The target is a ferredoxin domain oxidoreductase from Sphingomonadaceae, possibly just one domain of the full protein. Its binding site consists largely of loops, some rich in cysteine, alongside strand residues and an acidic stretch running into a helix.

Target sequence: MVSIESEVAIITADLEVVLGGTDHNLSWSSAHSLVAVMLQADLTPPFSCLVGKCGACLCTLVEGQVSMDHNEVLDDGDIAEGYVLGCQAKPLTPNVKITFD

Starting design, a 91-residue minibinder: GPPYREAQIPLEVDENGNPIYYPGTYMTVESEEDEEILRLVATHIARSNKGFPVDLSKISPEVYRRARRILERNGNILARRMLRKLERLVQ

This is the structural model for those sequences.
Amino acid sequence: MVSIESEVAIITADLEVVLGGTDHNLSWSSAHSLVAVMLQADLTPPFSCLVGKCGACLCTLVEGQVSMDHNEVLDDGDIAEGYVLGCQAKPLTPNVKITFD
Amino acid sequence: GPPYREAQIPLEVDENGNPIYYPGTYMTVESEEDEEILRLVATHIARSNKGFPVDLSKISPEVYRRARRILERNGNILARRMLRKLERLVQ
Repeated sequence: MVSIESEVAIITADLEVVLGGTDHNLSWSSAHSLVAVMLQADLTPPFSCLVGKCGACLCTLVEGQVSMDHNEVLDDGDIAEGYVLGCQAKPLTPNVKITFD
Repeated sequence: GPPYREAQIPLEVDENGNPIYYPGTYMTVESEEDEEILRLVATHIARSNKGFPVDLSKISPEVYRRARRILERNGNILARRMLRKLERLVQ
């Protein structure tokens, strides 16, 4: 068994995510992207490339803050309007609300 | 109305400004002509986002009106973002 030491602080957020008109409440660790945590909860979030290049995972940040590990799609205006790539998003605040609608 | 079809929409361009198509990025259109219009507009938006020069003469008033109608009908998050980008592009 190989131990791996993390040098990045882990944040766990209370996530409210709207998908297809339905609200979902999930526990979201910064160890996982938004799409990953939704898939673990048996939801069907939109995605394709999973590497921040295609924009299929587009969603809107309603409350809180997130980071994106990689982003080749969204410009500064998109980010100012709250757009997020769900496959790259990690929580930065303890409460996050996101909509895919 | 006529049967709808799904159009795969490019949200990105490569290093040469050519559209890149990924699975899962679809919009509903009513014709092949509307699909071509939507792909033209999407490619211009993606080129603009990546800093390539864009030829706005290709987005005639007719192209703009048809693209706007397609995007408004779709109404999803991708369509709403594209419409906003289109409006800024032609101003």

Every structure and outcome here is computed, and nothing has been measured in a lab. Each variant is built from the best design so far, the incumbent, and compared with it.

The first edit is R81Y, in the binder's third helix. The arginine lies against target L58 and Y83, hydrogen-bonds to the backbone of target V73 and forms a salt bridge with target D78. With R81Y in place, the binder is predicted to far outperform the incumbent, and the edit is kept. Tyrosine retains the packing, extends it to target L74 and D78, and hydrogen-bonds to that aspartate. A broad ring may fill this partly hydrophobic patch better than a flexible chain.

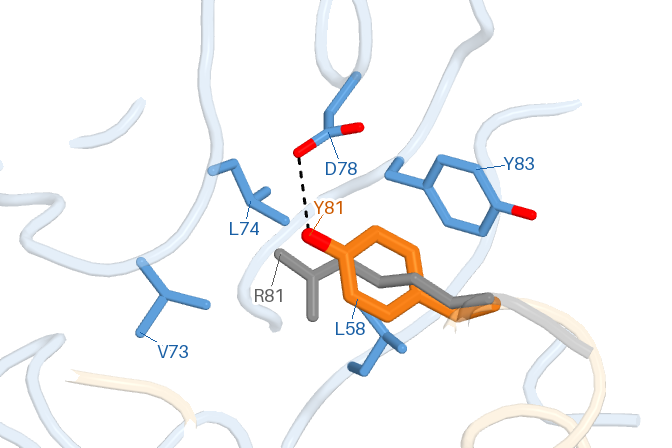
R81Y beside target L58, V73, L74, D78 and Y83, with the old side chain gray, the new one orange and target residues blue. Here and below, any dashes link polar atoms that lie close in one sampled model; a bond that most other predictions lack is treated as absent in the text.

Next, Y81M replaces that ring, while N49K changes a first-helix asparagine that hydrogen-bonds to the backbone of target V73. In the computational screen, the pair is predicted to weaken binding greatly. The binder cannot be placed reliably, so no contacts explain the loss.

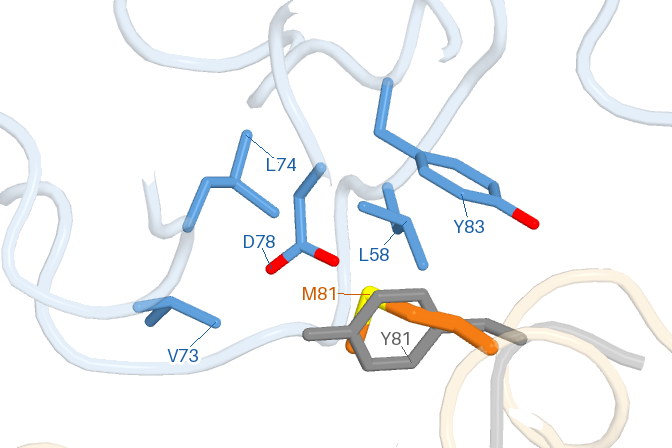
Y81M beside target L58, V73, L74, D78 and Y83.

Y81L alone exchanges the ring, which rests on target L58, L74, D78 and Y83, for a branched hydrocarbon. Against the incumbent, predicted binding is far weaker. Leucine touches the same residues but cannot make the side-chain hydrogen bond, suggesting that hydrophobicity alone is insufficient here.

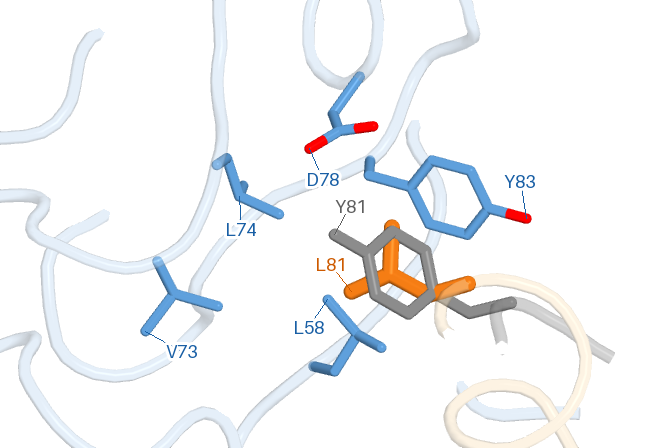
Y81L among target L58, V73, L74, D78 and Y83.

P10A, G24F and I77S come together. Binder P10, in the first strand, has no stable partner, loop residue G24 bonds through its backbone to target S48, and third-helix I77 leans on target L58 and C59. Introduced into the binder, these edits improve predicted affinity, and all carry forward. S77 hydrogen-bonds to target T60 and the backbone of target T99, F100 and D101, while A10 and F24 make no lasting contact. A small polar residue plausibly lets the target's C-terminal end settle closer, though its contribution is not isolated.

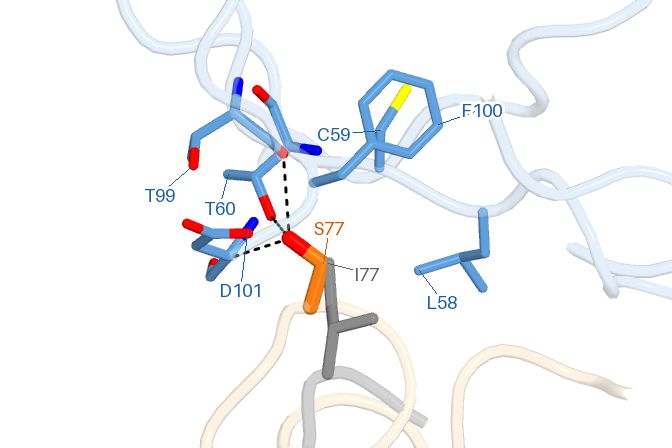
I77S with target L58, C59, T60, T99, F100 and D101.

L11V and L78K alter a first-strand leucine that grazes target K53, C54 and G55, and a third-helix leucine touching target L58. Set against the incumbent, this variant is a stronger predicted binder and takes its place. V11 makes a backbone-to-backbone hydrogen bond with target C54, and K78 bonds to the backbone of target G55. Binder A10 and P23 also gain contacts, so the pair may seat the target's cysteine-rich loop more snugly.

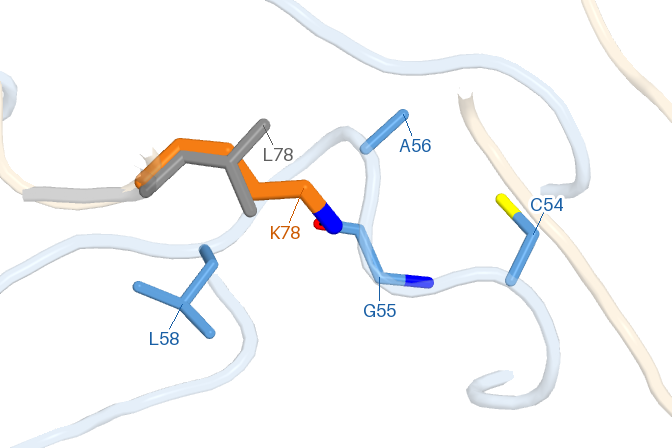
L78K near target C54, G55, A56 and L58.

N49D and Y81Q change the asparagine bonded to target V73 and the ring lying on target L58, L74, D78 and Y83. With both in place, the binder is predicted to fall far short of the incumbent. D49 loses the hydrogen bond and sits near target D75, where like charges probably repel. Q81 bonds to target D78 but gives up target L74.

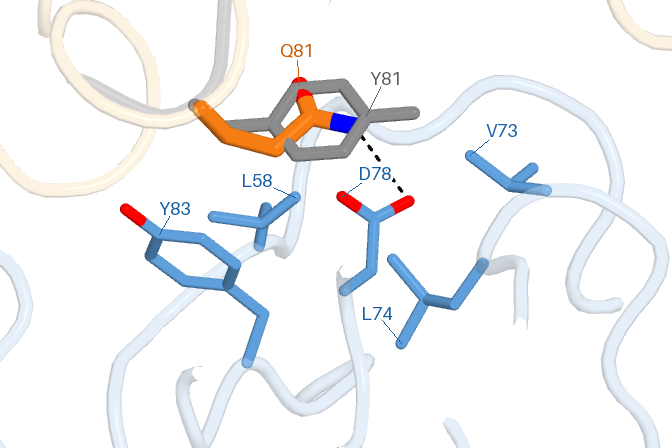
Y81Q beside target L58, V73, L74, D78 and Y83.

G75P and N76D fall in the loop before the third helix, where the glycine brushes target D101 and the asparagine rests against it. The screen predicts that they weaken binding. Both contacts persist, but binder Y26 loses its hold on target G20, F100 and D101. Proline's rigidity or the added negative charge may unsettle the target's acidic end.

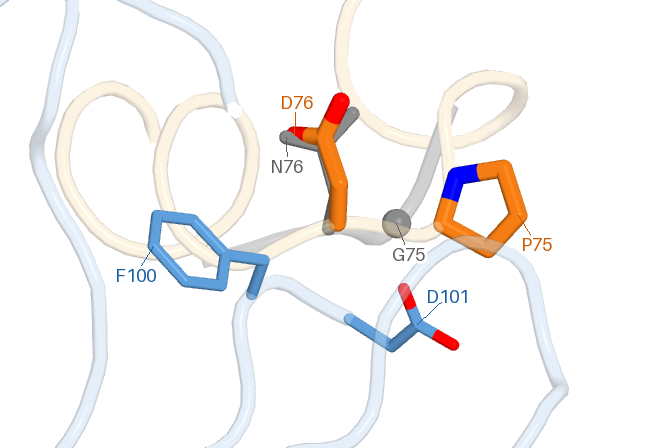
N76D and G75P near target F100 and D101.

A10L, E12R and Y81M alter the ring's position and two first-strand residues: A10, touching target C54 and A56, and E12, touching target K53. Compared with the incumbent, modelled binding is far weaker. M81 no longer reaches target L74 or D78, and binder V11 and P23 lose their backbone hydrogen bonds. Either region could be responsible.

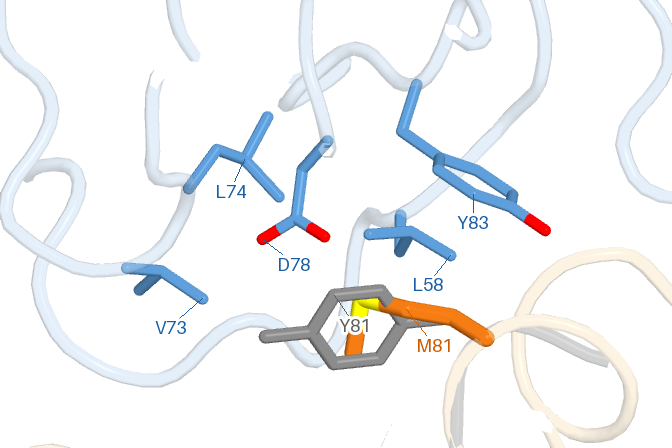
Y81M among target L58, V73, L74, D78 and Y83.

V11D places a charge on the residue whose backbone pairs with target C54. Introduced alone, it compromises predicted affinity. D11 touches target G55 and A56, but the backbone bond disappears, as do contacts from binder A10 and P23. Valine favors an extended strand more than aspartate does, which may explain the difference.

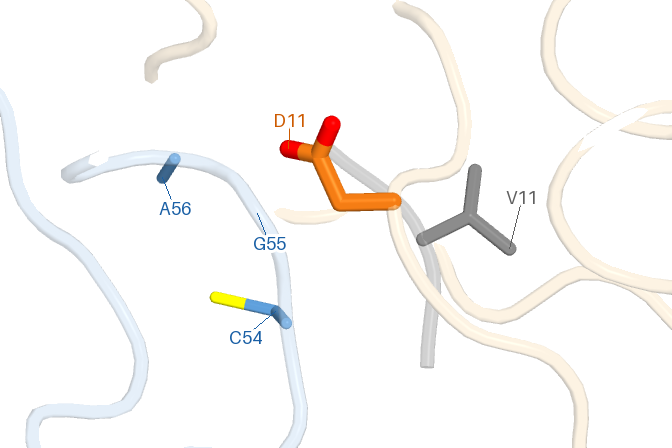
V11D beside target C54, G55 and A56.

E12L, K50D and N76D change the residues touching target K53, E72 and D101, respectively, with first-helix K50 forming a salt bridge. Set against the incumbent, the variant is a far weaker predicted binder. L12 and D76 keep their neighbors, but the bridge is gone, and binder A10 and V11 lose their contacts. Reversing a charge opposite a glutamate probably contributes.

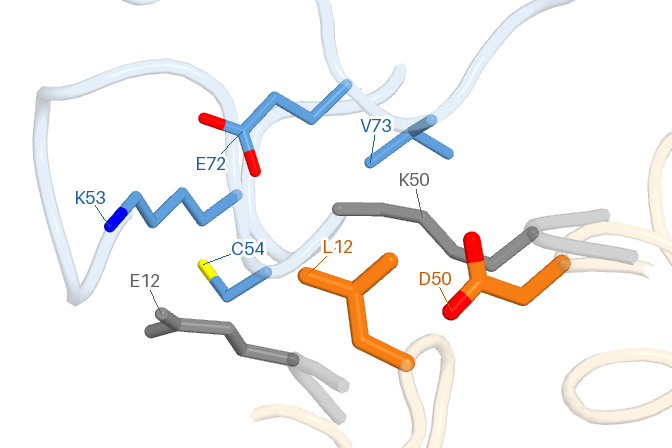
E12L and K50D with target K53, C54, E72 and V73.

S77W puts the largest side chain where serine bonds to target T60 and the target's C-terminal backbone. With S77W in place, the binder is predicted to underperform the incumbent by a wide margin. Tryptophan reaches target P46 and L58, bonding to the latter's backbone, but serine's network vanishes and binder Y26 loses contacts. The bulk seems to disrupt a close fit.

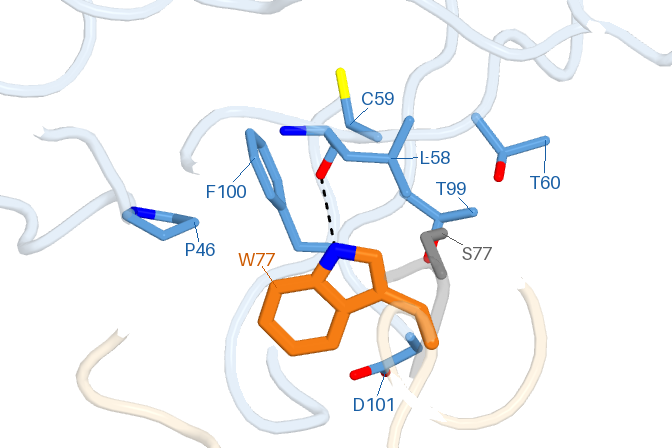
S77W amid target P46, L58, C59, T60, T99, F100 and D101.

E12R, beside target K53, is combined with Y22F and Y26F. Second-strand Y22 covers target S48, C49 and C54, while loop residue Y26 touches target L19, P46 and F100 and hydrogen-bonds to target G20 and D101. In the screen, the trio is predicted to weaken binding sharply. F22 keeps its packing, whereas F26 loses the hydrogen bonds and target F100. The Y26 hydroxyl therefore looks useful, although R12 also brings like charges together.

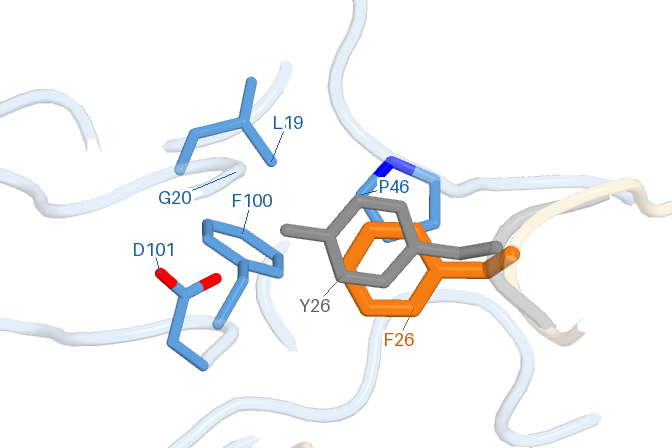
Y26F with target L19, G20, P46, F100 and D101.

E12R now accompanies F24Y. In the incumbent, E12 touches target K53, and F24 has settled on target P46 and A56. Versus the incumbent, predicted binding is about equivalent, and neither edit is adopted. Both new residues keep those contacts. Unless the edits offset each other, a positive charge near target K53 is tolerable, which points toward the accompanying edits in the earlier E12R variants.

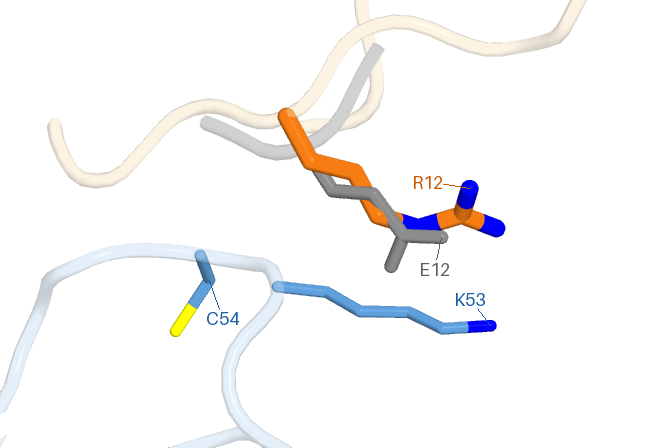
E12R beside target K53 and C54.

E12V, F24L and K50R change those same two positions plus the lysine paired with target E72. Together they give a severely compromised predicted affinity. V12 touches target K53 and C54, but neither L24 nor R50 holds a steady contact. Preserving hydrophobicity or charge apparently does not ensure the same fit.

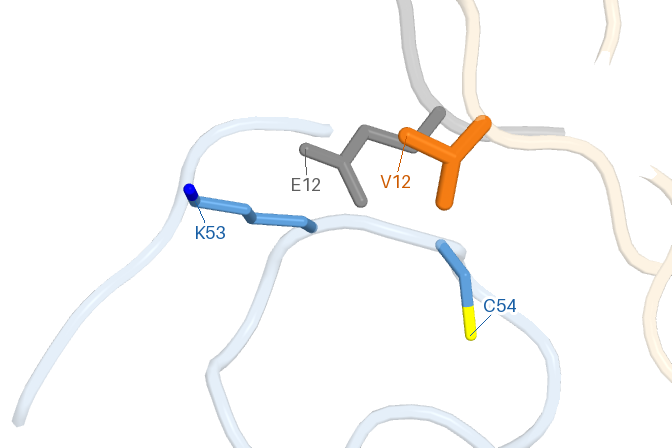
E12V beside target K53 and C54.

A10I enlarges the alanine on target C54 and A56, S77A removes the hydroxyl beside target T60, and Y81F removes the one near target D78. Set against the incumbent, this variant is a weaker predicted binder. All three positions keep their packing, but A77 loses the bonds to target T60, T99 and D101, and binder V11 and P23 lose theirs. Those missing bonds are a plausible cause, though no edit is singled out.

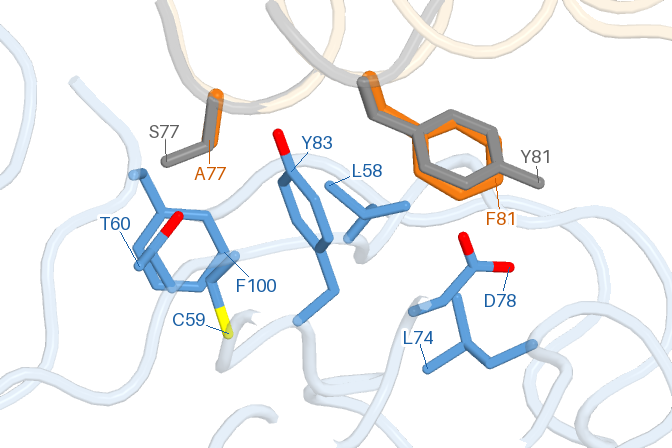
S77A and Y81F with target L58, C59, T60, L74, D78, Y83 and F100.

V11I, Y22F and F24L alter the valine bonded to target C54, the tyrosine over target S48, C49 and C54, and the phenylalanine on target P46 and A56. With these in place, the binder is predicted to trail far behind the incumbent. I11 and L24 lack stable contacts, and F22 only skims target C54. Several modest changes in shape may together loosen this edge of the interface.

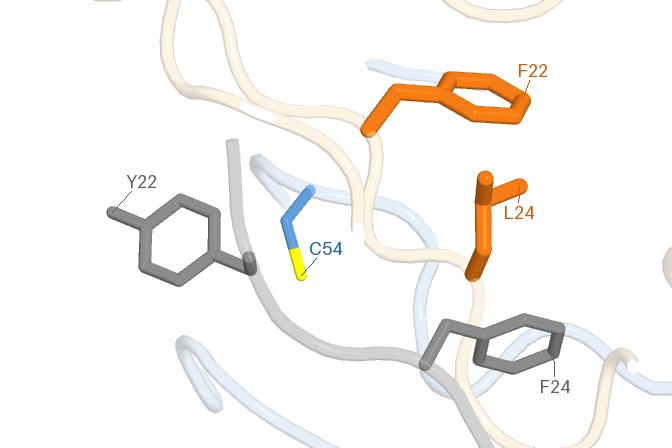
Y22F and F24L near target C54, with the old binder laid onto the new pose.

The best design overall carries P10A, L11V, G24F, I77S, L78K and R81Y. Its interface is confidently modelled, and it is predicted to bind far better than the starting design.

Final sequence: GPPYREAQIAVEVDENGNPIYYPFTYMTVESEEDEEILRLVATHIARSNKGFPVDLSKISPEVYRRARRILERNGNSKARYMLRKLERLVQ

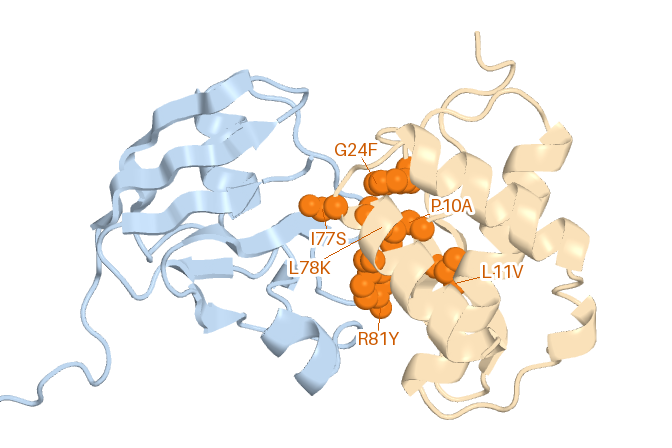
The final complex, with the target pale blue, the binder pale orange and side chains that differ from the start as orange spheres.

The predictions favor tyrosine at binder position 81, spread over target L58, L74, D78 and Y83. Its ring may matter more than its hydrogen bond, which the final model lacks. At binder position 77 they favor a small hydrogen-bonding serine, which joins binder Y26 in holding the target's C-terminal end. Along the cysteine-rich loop, the favored binder has compact A10 and V11, aromatic residues at 22 and 24, and K78 reaching the target's backbone. Binder K50, R84 and K85 complement the acidic stretch, with neutral N49 bonding to its backbone.

The predictions argue against nonaromatic residues at binder position 81, great bulk at 77 and aspartate at 11. More tentatively, because these edits come only in combinations, they discourage aspartate at 49, 50 or 76, larger side chains at 10, leucine at 24 and removing the hydroxyl at 26.